The target is the tyrosine-protein phosphatase domain of dual specificity protein phosphatase CDC14C from Symphalangus syndactylus.

Target sequence: GDLNWIIPDRFIAFCGPHSRARLESGYHQHSPETYIQYFKNRNVTTIIRLNKKMYDAKCFTDAGFDHHDLFFADGSSPTDAIVKGFLDICENAEGAIAVHCKAGLGRTGTLIACYIMKHYRMTAAETIAWVRICRPGLVIGPQQQFLVMKQTSLWLEGDYF

Starting minibinder sequence: MEKELKVPGKDLVEFAKENGYNPKYFSPESDLILSKENAEKELESSPEDDRRAFRLDEKLLELASQ

This is the structural model for those sequences.
Amino acid sequence: GDLNWIIPDRFIAFCGPHSRARLESGYHQHSPETYIQYFKNRNVTTIIRLNKKMYDAKCFTDAGFDHHDLFFADGSSPTDAIVKGFLDICENAEGAIAVHCKAGLGRTGTLIACYIMKHYRMTAAETIAWVRICRPGLVIGPQQQFLVMKQTSLWLEGDYF
Amino acid sequence: MEKELKVPGKDLVEFAKENGYNPKYFSPESDLILSKENAEKELESSPEDDRRAFRLDEKLLELASQ
Repeated sequence: GDLNWIIPDRFIAFCGPHSRARLESGYHQHSPETYIQYFKNRNVTTIIRLNKKMYDAKCFTDAGFDHHDLFFADGSSPTDAIVKGFLDICENAEGAIAVHCKAGLGRTGTLIACYIMKHYRMTAAETIAWVRICRPGLVIGPQQQFLVMKQTSLWLEGDYF
Repeated sequence: MEKELKVPGKDLVEFAKENGYNPKYFSPESDLILSKENAEKELESSPEDDRRAFRLDEKLLELASQ
């Protein structure tokens, strides 16, 4: 399916699955079942959904994954509560984390970038370059400025971690 | 094939140390896989205004080409 590793053995960004595999607008829409074996083989233990519920989370939880919903609006920047929730989930995950929204680009890239700034202590610009070289199109429009504004606080949090 | 490039985990750990990034979450056994086409496109479109971001992309491609 449409996925890329952003941090080796730690973060996958992928396109959000749908309850039925379909071809839509010339692109394949994959079901959750498409990913289960691949994720197990790569020690993915946690799935985070950032968009609306286009599939039943039981597809992943019955297969043994932790599954979390952290919805926020397409094209928007996350609230501090969403960022904190995302970081808490990732920091407590035993294995790799797979993150998606609709396309696995804007919202997904923004939250993974927050993790990278906090824990790897990269600047916002370096982090945006990193995530984009791994998966084209990550972090859209105003999300870039959001990351710039969050850099100092995330660095401080990471320094305490 | 030449469609995927590999940045060895050992090189990522050293890259992190050289740049003042925290290396504790990189493992020398965990390689980063890049698409060659995407990586080259990203470097080409990277703004020179932010030399740290451009240098990061440039270095990752260099490490992946060895």

All structures and binding outcomes described here are computational predictions; none comes from an experiment.

## Step 1: E42V and D50W

Substituting E42V and D50W into the starting sequence gives a far poorer predicted binder. Originally, E42 in the binder's second helix lies against target R132 and I133, and loop residue D50 touches target A125. The variant cannot be placed reliably, so its contacts are unknown. Removing an acid beside an arginine or adding a bulky indole could each be responsible. The starting design remains the parent sequence.

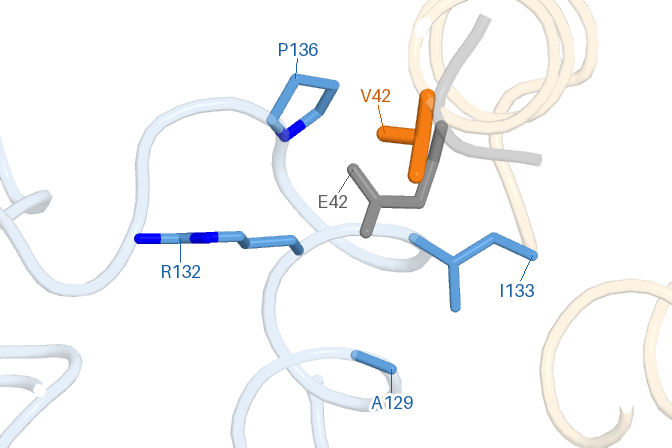
E42V near target R132 and I133, with the old side chain gray, the new one orange and target residues blue. The close-ups each come from a single predicted structure, whose polar contacts are dashed; the text counts only contacts that most of the models share.

## Step 2: Y21F, Y25K and S30A

The loop substitutions Y21F, Y25K and S30A make a poorer predicted binder and are discarded. F21 still meets target M122 and E126 but lacks the hydroxyl that hydrogen-bonds to E126. A30 likewise stays against target P8 and D9 while losing its bond to D9. K25 preserves the tyrosine's contacts with target H119 and Y120 and adds a backbone hydrogen bond to Y120. Lost polar contacts may explain the decline, but no substitution is isolated.

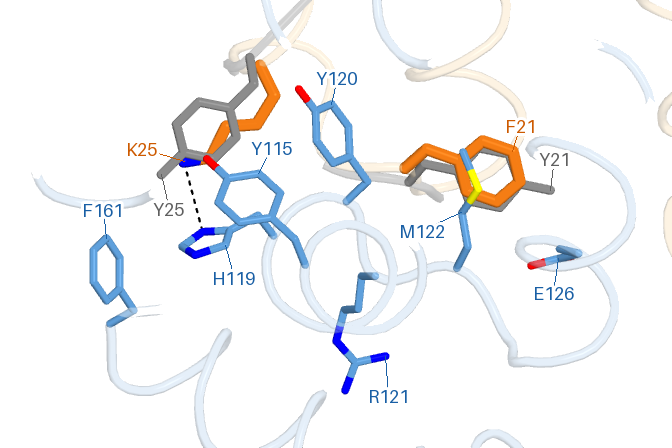
Y21F and Y25K with target H119, Y120, M122 and E126.

## Step 3: Y21N

With Y21N alone, the design is a far poorer predicted binder. The tyrosine rests on target M122 and E126 and hydrogen-bonds to the latter, whereas the variant has no dependable pose. Asparagine can also donate hydrogen bonds, but it probably lacks the reach and broad surface needed here. Y21 stays.

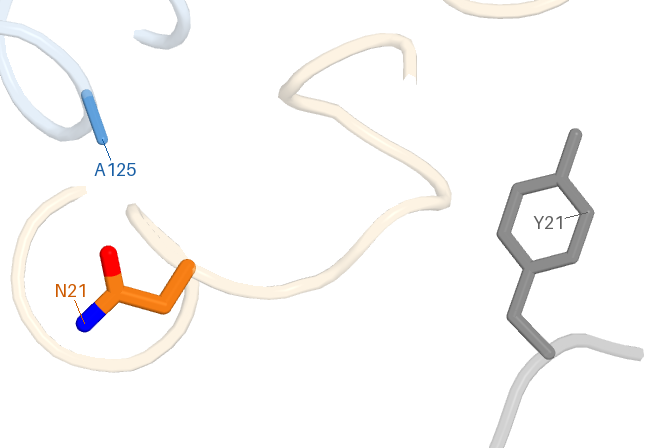
Y21N near target A125, with the old binder laid onto the new pose.

## Step 4: N22D and L56V

N22D and L56V together yield a much poorer predicted binder, and neither is kept. Loop residue D22 retains its contacts with target Y120 but loses the hydrogen bond to the backbone of target H119, as expected when an amide donor becomes a carboxylate. In the third helix, the shorter V56 still reaches target E126 and W130. Binder N38 also loses its bonds to the backbone of target R132 and I133, so the cost may be spread across the interface.

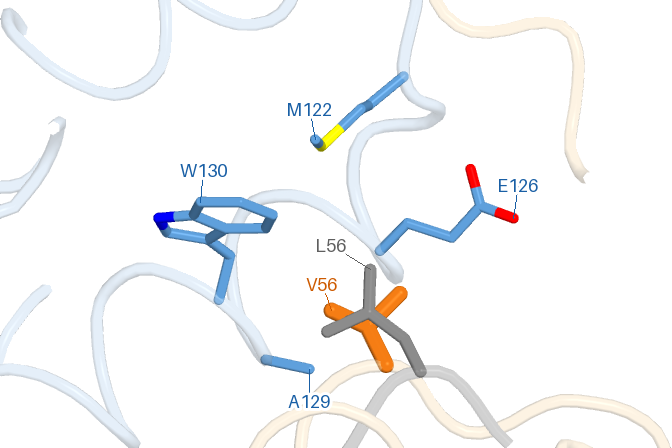
L56V beside target E126, A129 and W130.

## Step 5: Y25M

The single substitution Y25M produces a far better predicted binder. The loop tyrosine lies against target H119 and Y120, with a hydrogen bond to H119. Methionine keeps Y120 as a neighbour and reaches a largely nonpolar cluster of target I7, I116, M122 and W130. Binder F26 trades target Y120 for P8, and binder N22 gives up its hydrogen bonds to the target backbone.

A flexible, unbranched side chain can adapt to a hydrophobic surface in ways a rigid phenol cannot, and that fit appears to outweigh the lost hydrogen bonds. This design becomes the parent sequence.

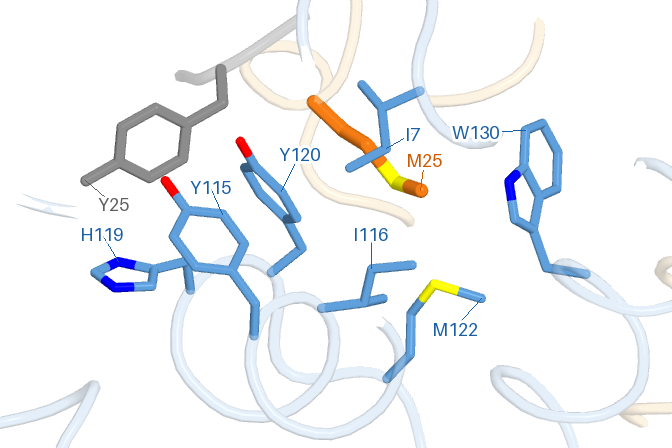
Y25M among target I7, I116, H119, Y120, M122 and W130.

## Step 6: L34I, K41R and S46G

Adding L34I, K41R and S46G gives a slightly better predicted binder, and all three are carried forward. On the second strand, L34 sits against target C134, while I34 only grazes I133 and C134. Binder positions 41 and 46, in the second helix, make no lasting target contact before or after. Elsewhere, binder D57 gains target A129 and binder E42 loses target I133. These shifts do not clearly explain the small gain.

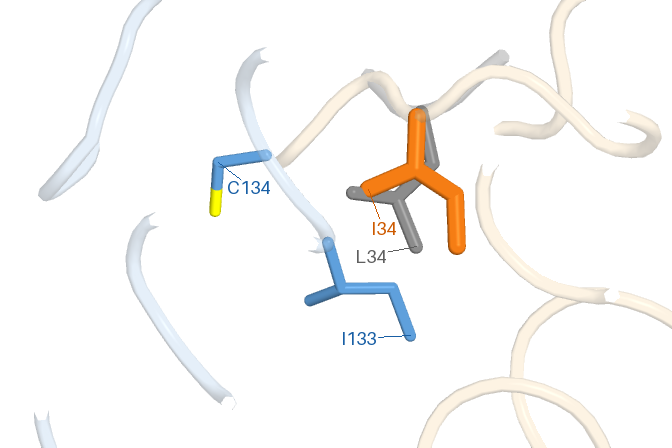
L34I beside target I133 and C134.

## Step 7: Y21F, P23A and F54Y

The combination of Y21F, P23A and F54Y is a far poorer predicted binder than the parent sequence and is dropped. F21 still touches target E126 but loses both the hydrogen bond and the contact with target M122. Binder positions 23 and 54 have no steady target partner in either form. The missing hydroxyl is a plausible cause, although replacing proline could also loosen the loop.

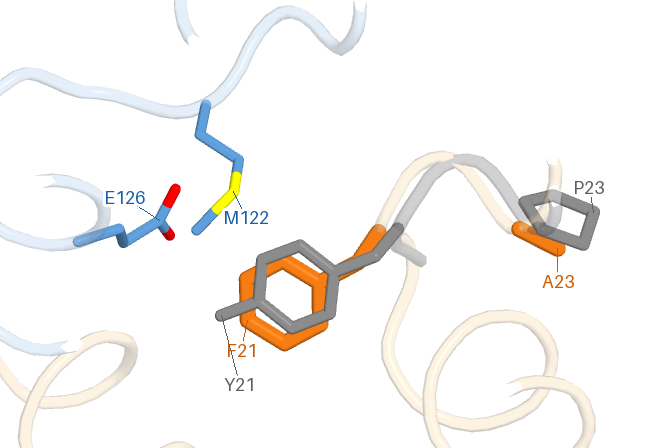
Y21F and P23A with target M122 and E126.

## Step 8: S30A and E58K

With S30A and E58K, the design is a slightly better predicted binder and becomes the parent sequence. A30 keeps the serine's packing against target P8 and D9 without its hydrogen bond to D9, which suggests that this bond is dispensable. Position 58, in the binder's third helix, has no persistent target contact with either charge. Either substitution could supply the gain.

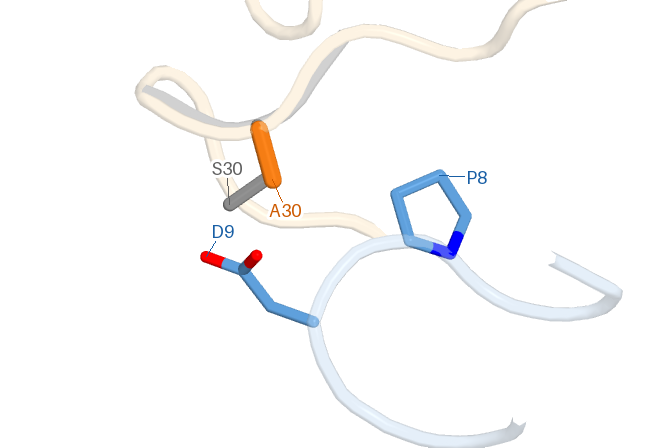
S30A beside target P8 and D9.

## Step 9: E4K and Y21F

Pairing E4K with Y21F makes a far poorer predicted binder, so the parent sequence stands. Position 4, on the binder's first strand, has no steady target contact in either form. F21 remains against target M122 and E126 without the hydrogen bond, and binder L56 also loses touch with E126. The changes around this glutamate are the likelier cause.

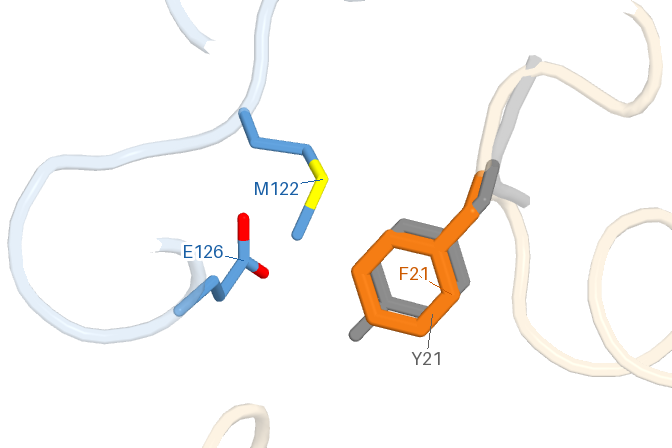
Y21F beside target M122 and E126.

## Step 10: Y21F, K36E and N38A

Y21F, K36E and N38A give a much poorer predicted binder and are not retained. F21 adds target W130 to its neighbours but cannot hydrogen-bond to target E126. A38 still touches target P136 but loses the asparagine's bonds to the backbone of R132 and I133. Binder position 36 remains without a steady partner. The pose shifts, bringing binder E4 to target Y38 and R42, which suggests that the lost hydrogen bonds help set the binder's orientation.

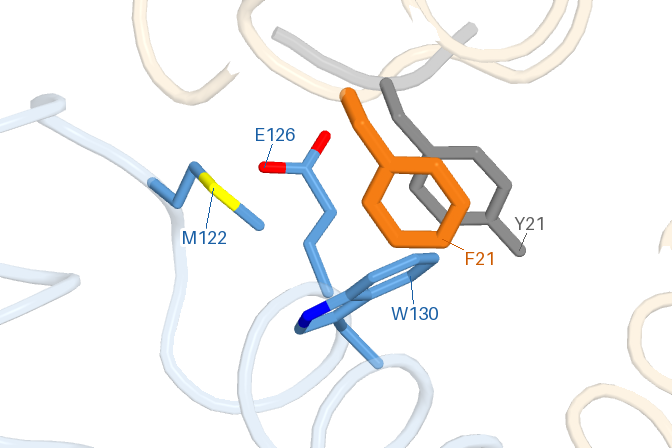
Y21F near target M122, E126 and W130, with the old binder laid onto the new pose.

## Step 11: A30F and D31Q

After A30F and D31Q, the design is a far poorer predicted binder and is set aside. Alanine fits against target P8 and D9, whereas phenylalanine meets only D9. Binder residue 31 merely brushes P8 in both forms. A large ring may fit badly beside this target loop, though the charge removed by D31Q could matter too.

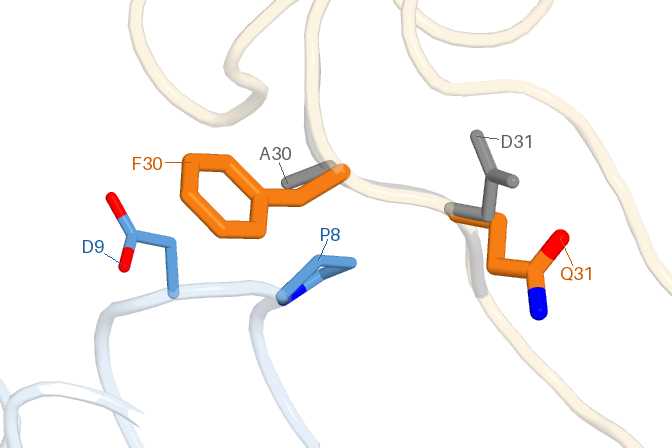
A30F and D31Q beside target P8 and D9.

## Step 12: M25Y, A39Y and A53H

The reversion M25Y, made with A39Y and A53H, results in a far poorer predicted binder. In the parent sequence, M25 occupies the hydrophobic cluster, while helical A39 and A53 lie against target I133 and A125, respectively. No trustworthy pose emerges for the variant. Undoing step 5 is probably costly, and rings in place of methyl groups may add crowding. None is kept.

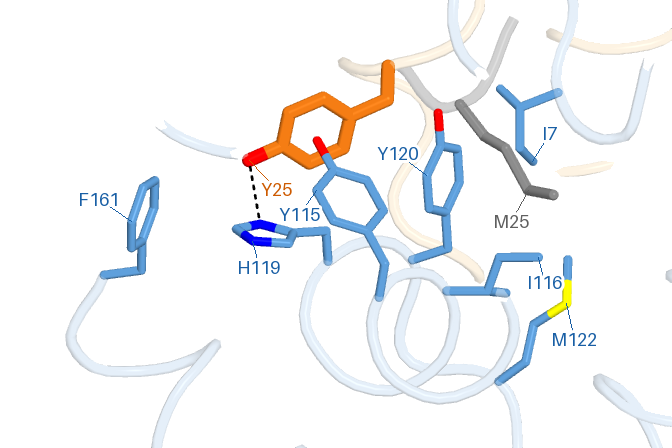
M25Y among target I7, I116, H119, Y120 and M122.

## Step 13: Y21F, E29D and S45K

A design carrying Y21F, E29D and S45K is a poorer predicted binder and is not adopted. F21 keeps its packing but loses the hydrogen bond to target E126, which also loses its salt bridge with binder R52 and its contact with binder L56. Unlike S45, K45 approaches target R132, where like charges may repel. Binder position 29 makes no steady contact either way.

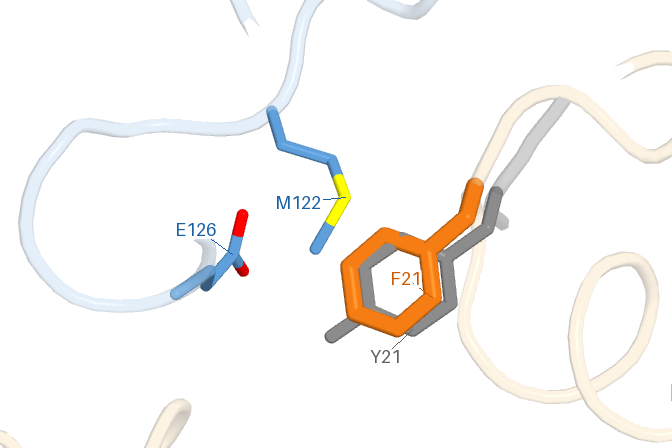
Y21F with target M122 and E126.

## Step 14: Y21F

On its own, Y21F makes a far poorer predicted binder, and tyrosine is retained. The ring still lies against target M122 and E126, but the hydrogen bond to E126 is gone. Among the accompanying shifts, binder M25 loses target I116 and binder L56 loses target W130, and new contacts elsewhere do not compensate. Because only the hydroxyl is removed, this step isolates its value, which most likely comes from bonding to the carboxylate.

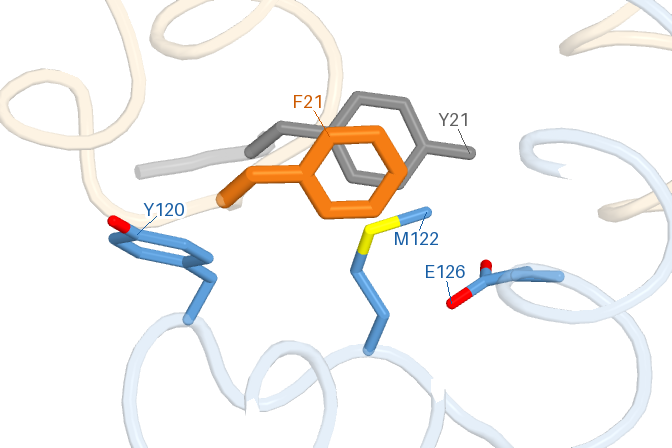
Y21F near target Y120, M122 and E126.

## Step 15: Y21F, F26Q and L32I

Combining Y21F, F26Q and L32I gives a much poorer predicted binder, leaving the parent sequence unchanged. Beforehand, binder F26 and L32 both cover target P8 and W130, and L32 also meets target C134. The variant's placement is too uncertain to assign contacts. Losing the Y21 hydroxyl could suffice, while a polar residue at 26 and altered branching at 32 may further disturb the nonpolar packing.

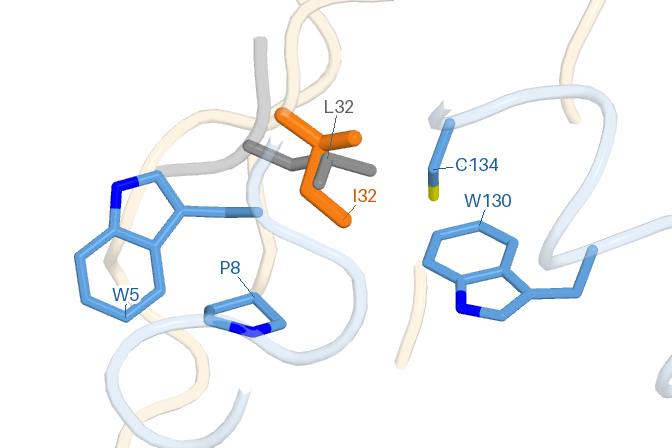
L32I among target W5, P8, W130 and C134.

## Step 16: K6R, L32Q and L56V

With K6R, L32Q and L56V, the design is a far poorer predicted binder and is discarded. Q32 keeps target P8 and W130 and hydrogen-bonds to the backbone of target W5, but loses C134. Where L56 lies against target E126 and W130, V56 only skims E126. Binder position 6 has no stable target contact in either form. Reduced hydrophobic packing plausibly costs more than the new hydrogen bonding returns.

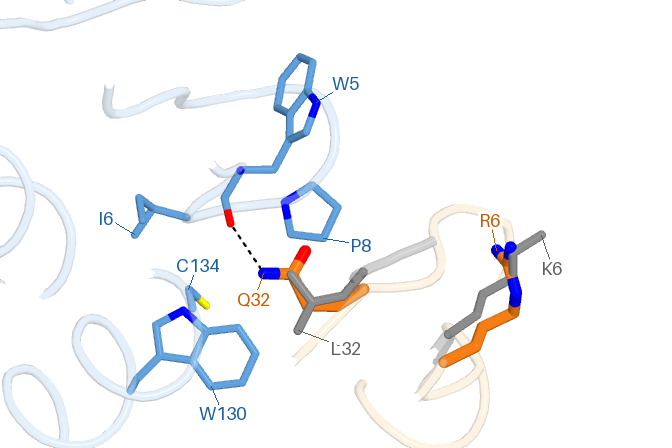
L32Q and K6R with target W5, P8, W130 and C134.

## The final design and what the target favors

The best predicted binder is the design from step 8. It carries Y25M, S30A, L34I, K41R, S46G and E58K, has a confidently modelled interface, and is a far better predicted binder than the start.

Final sequence: MEKELKVPGKDLVEFAKENGYNPKMFSPEADLIISKENAERELESGPEDDRRAFRLDKKLLELASQ

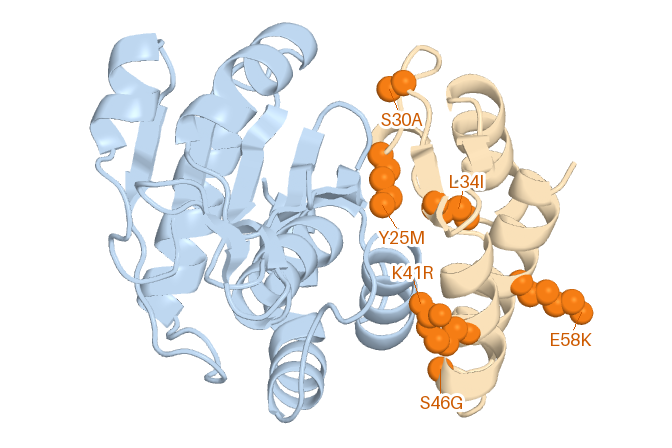
The final complex, with the target pale blue, the binder pale orange and side chains that differ from the start as orange spheres.

The predictions favor hydrophobic packing around target W130, combined with specific polar contacts. The firmest evidence, from single substitutions, supports methionine at binder position 25, reaching target I7, I116, Y120, M122 and W130, and tyrosine at 21, hydrogen-bonding to target E126.

Combined substitutions give more tentative support to large nonpolar side chains at binder positions 26, 32 and 56, small ones at 30, 39 and 53, and asparagine at 38 for bonding to the backbone of target R132 and I133. The final model also retains the salt bridge from binder R52 to target E126.

The predictions disfavor phenylalanine or asparagine at 21 and, less certainly, bulky rings at the alanine sites and polar or shorter residues over target W130. Hydrogen bonds appear unequal in value: those of binder N22, Y25 and S30 can be given up, while the one from Y21 is worth preserving.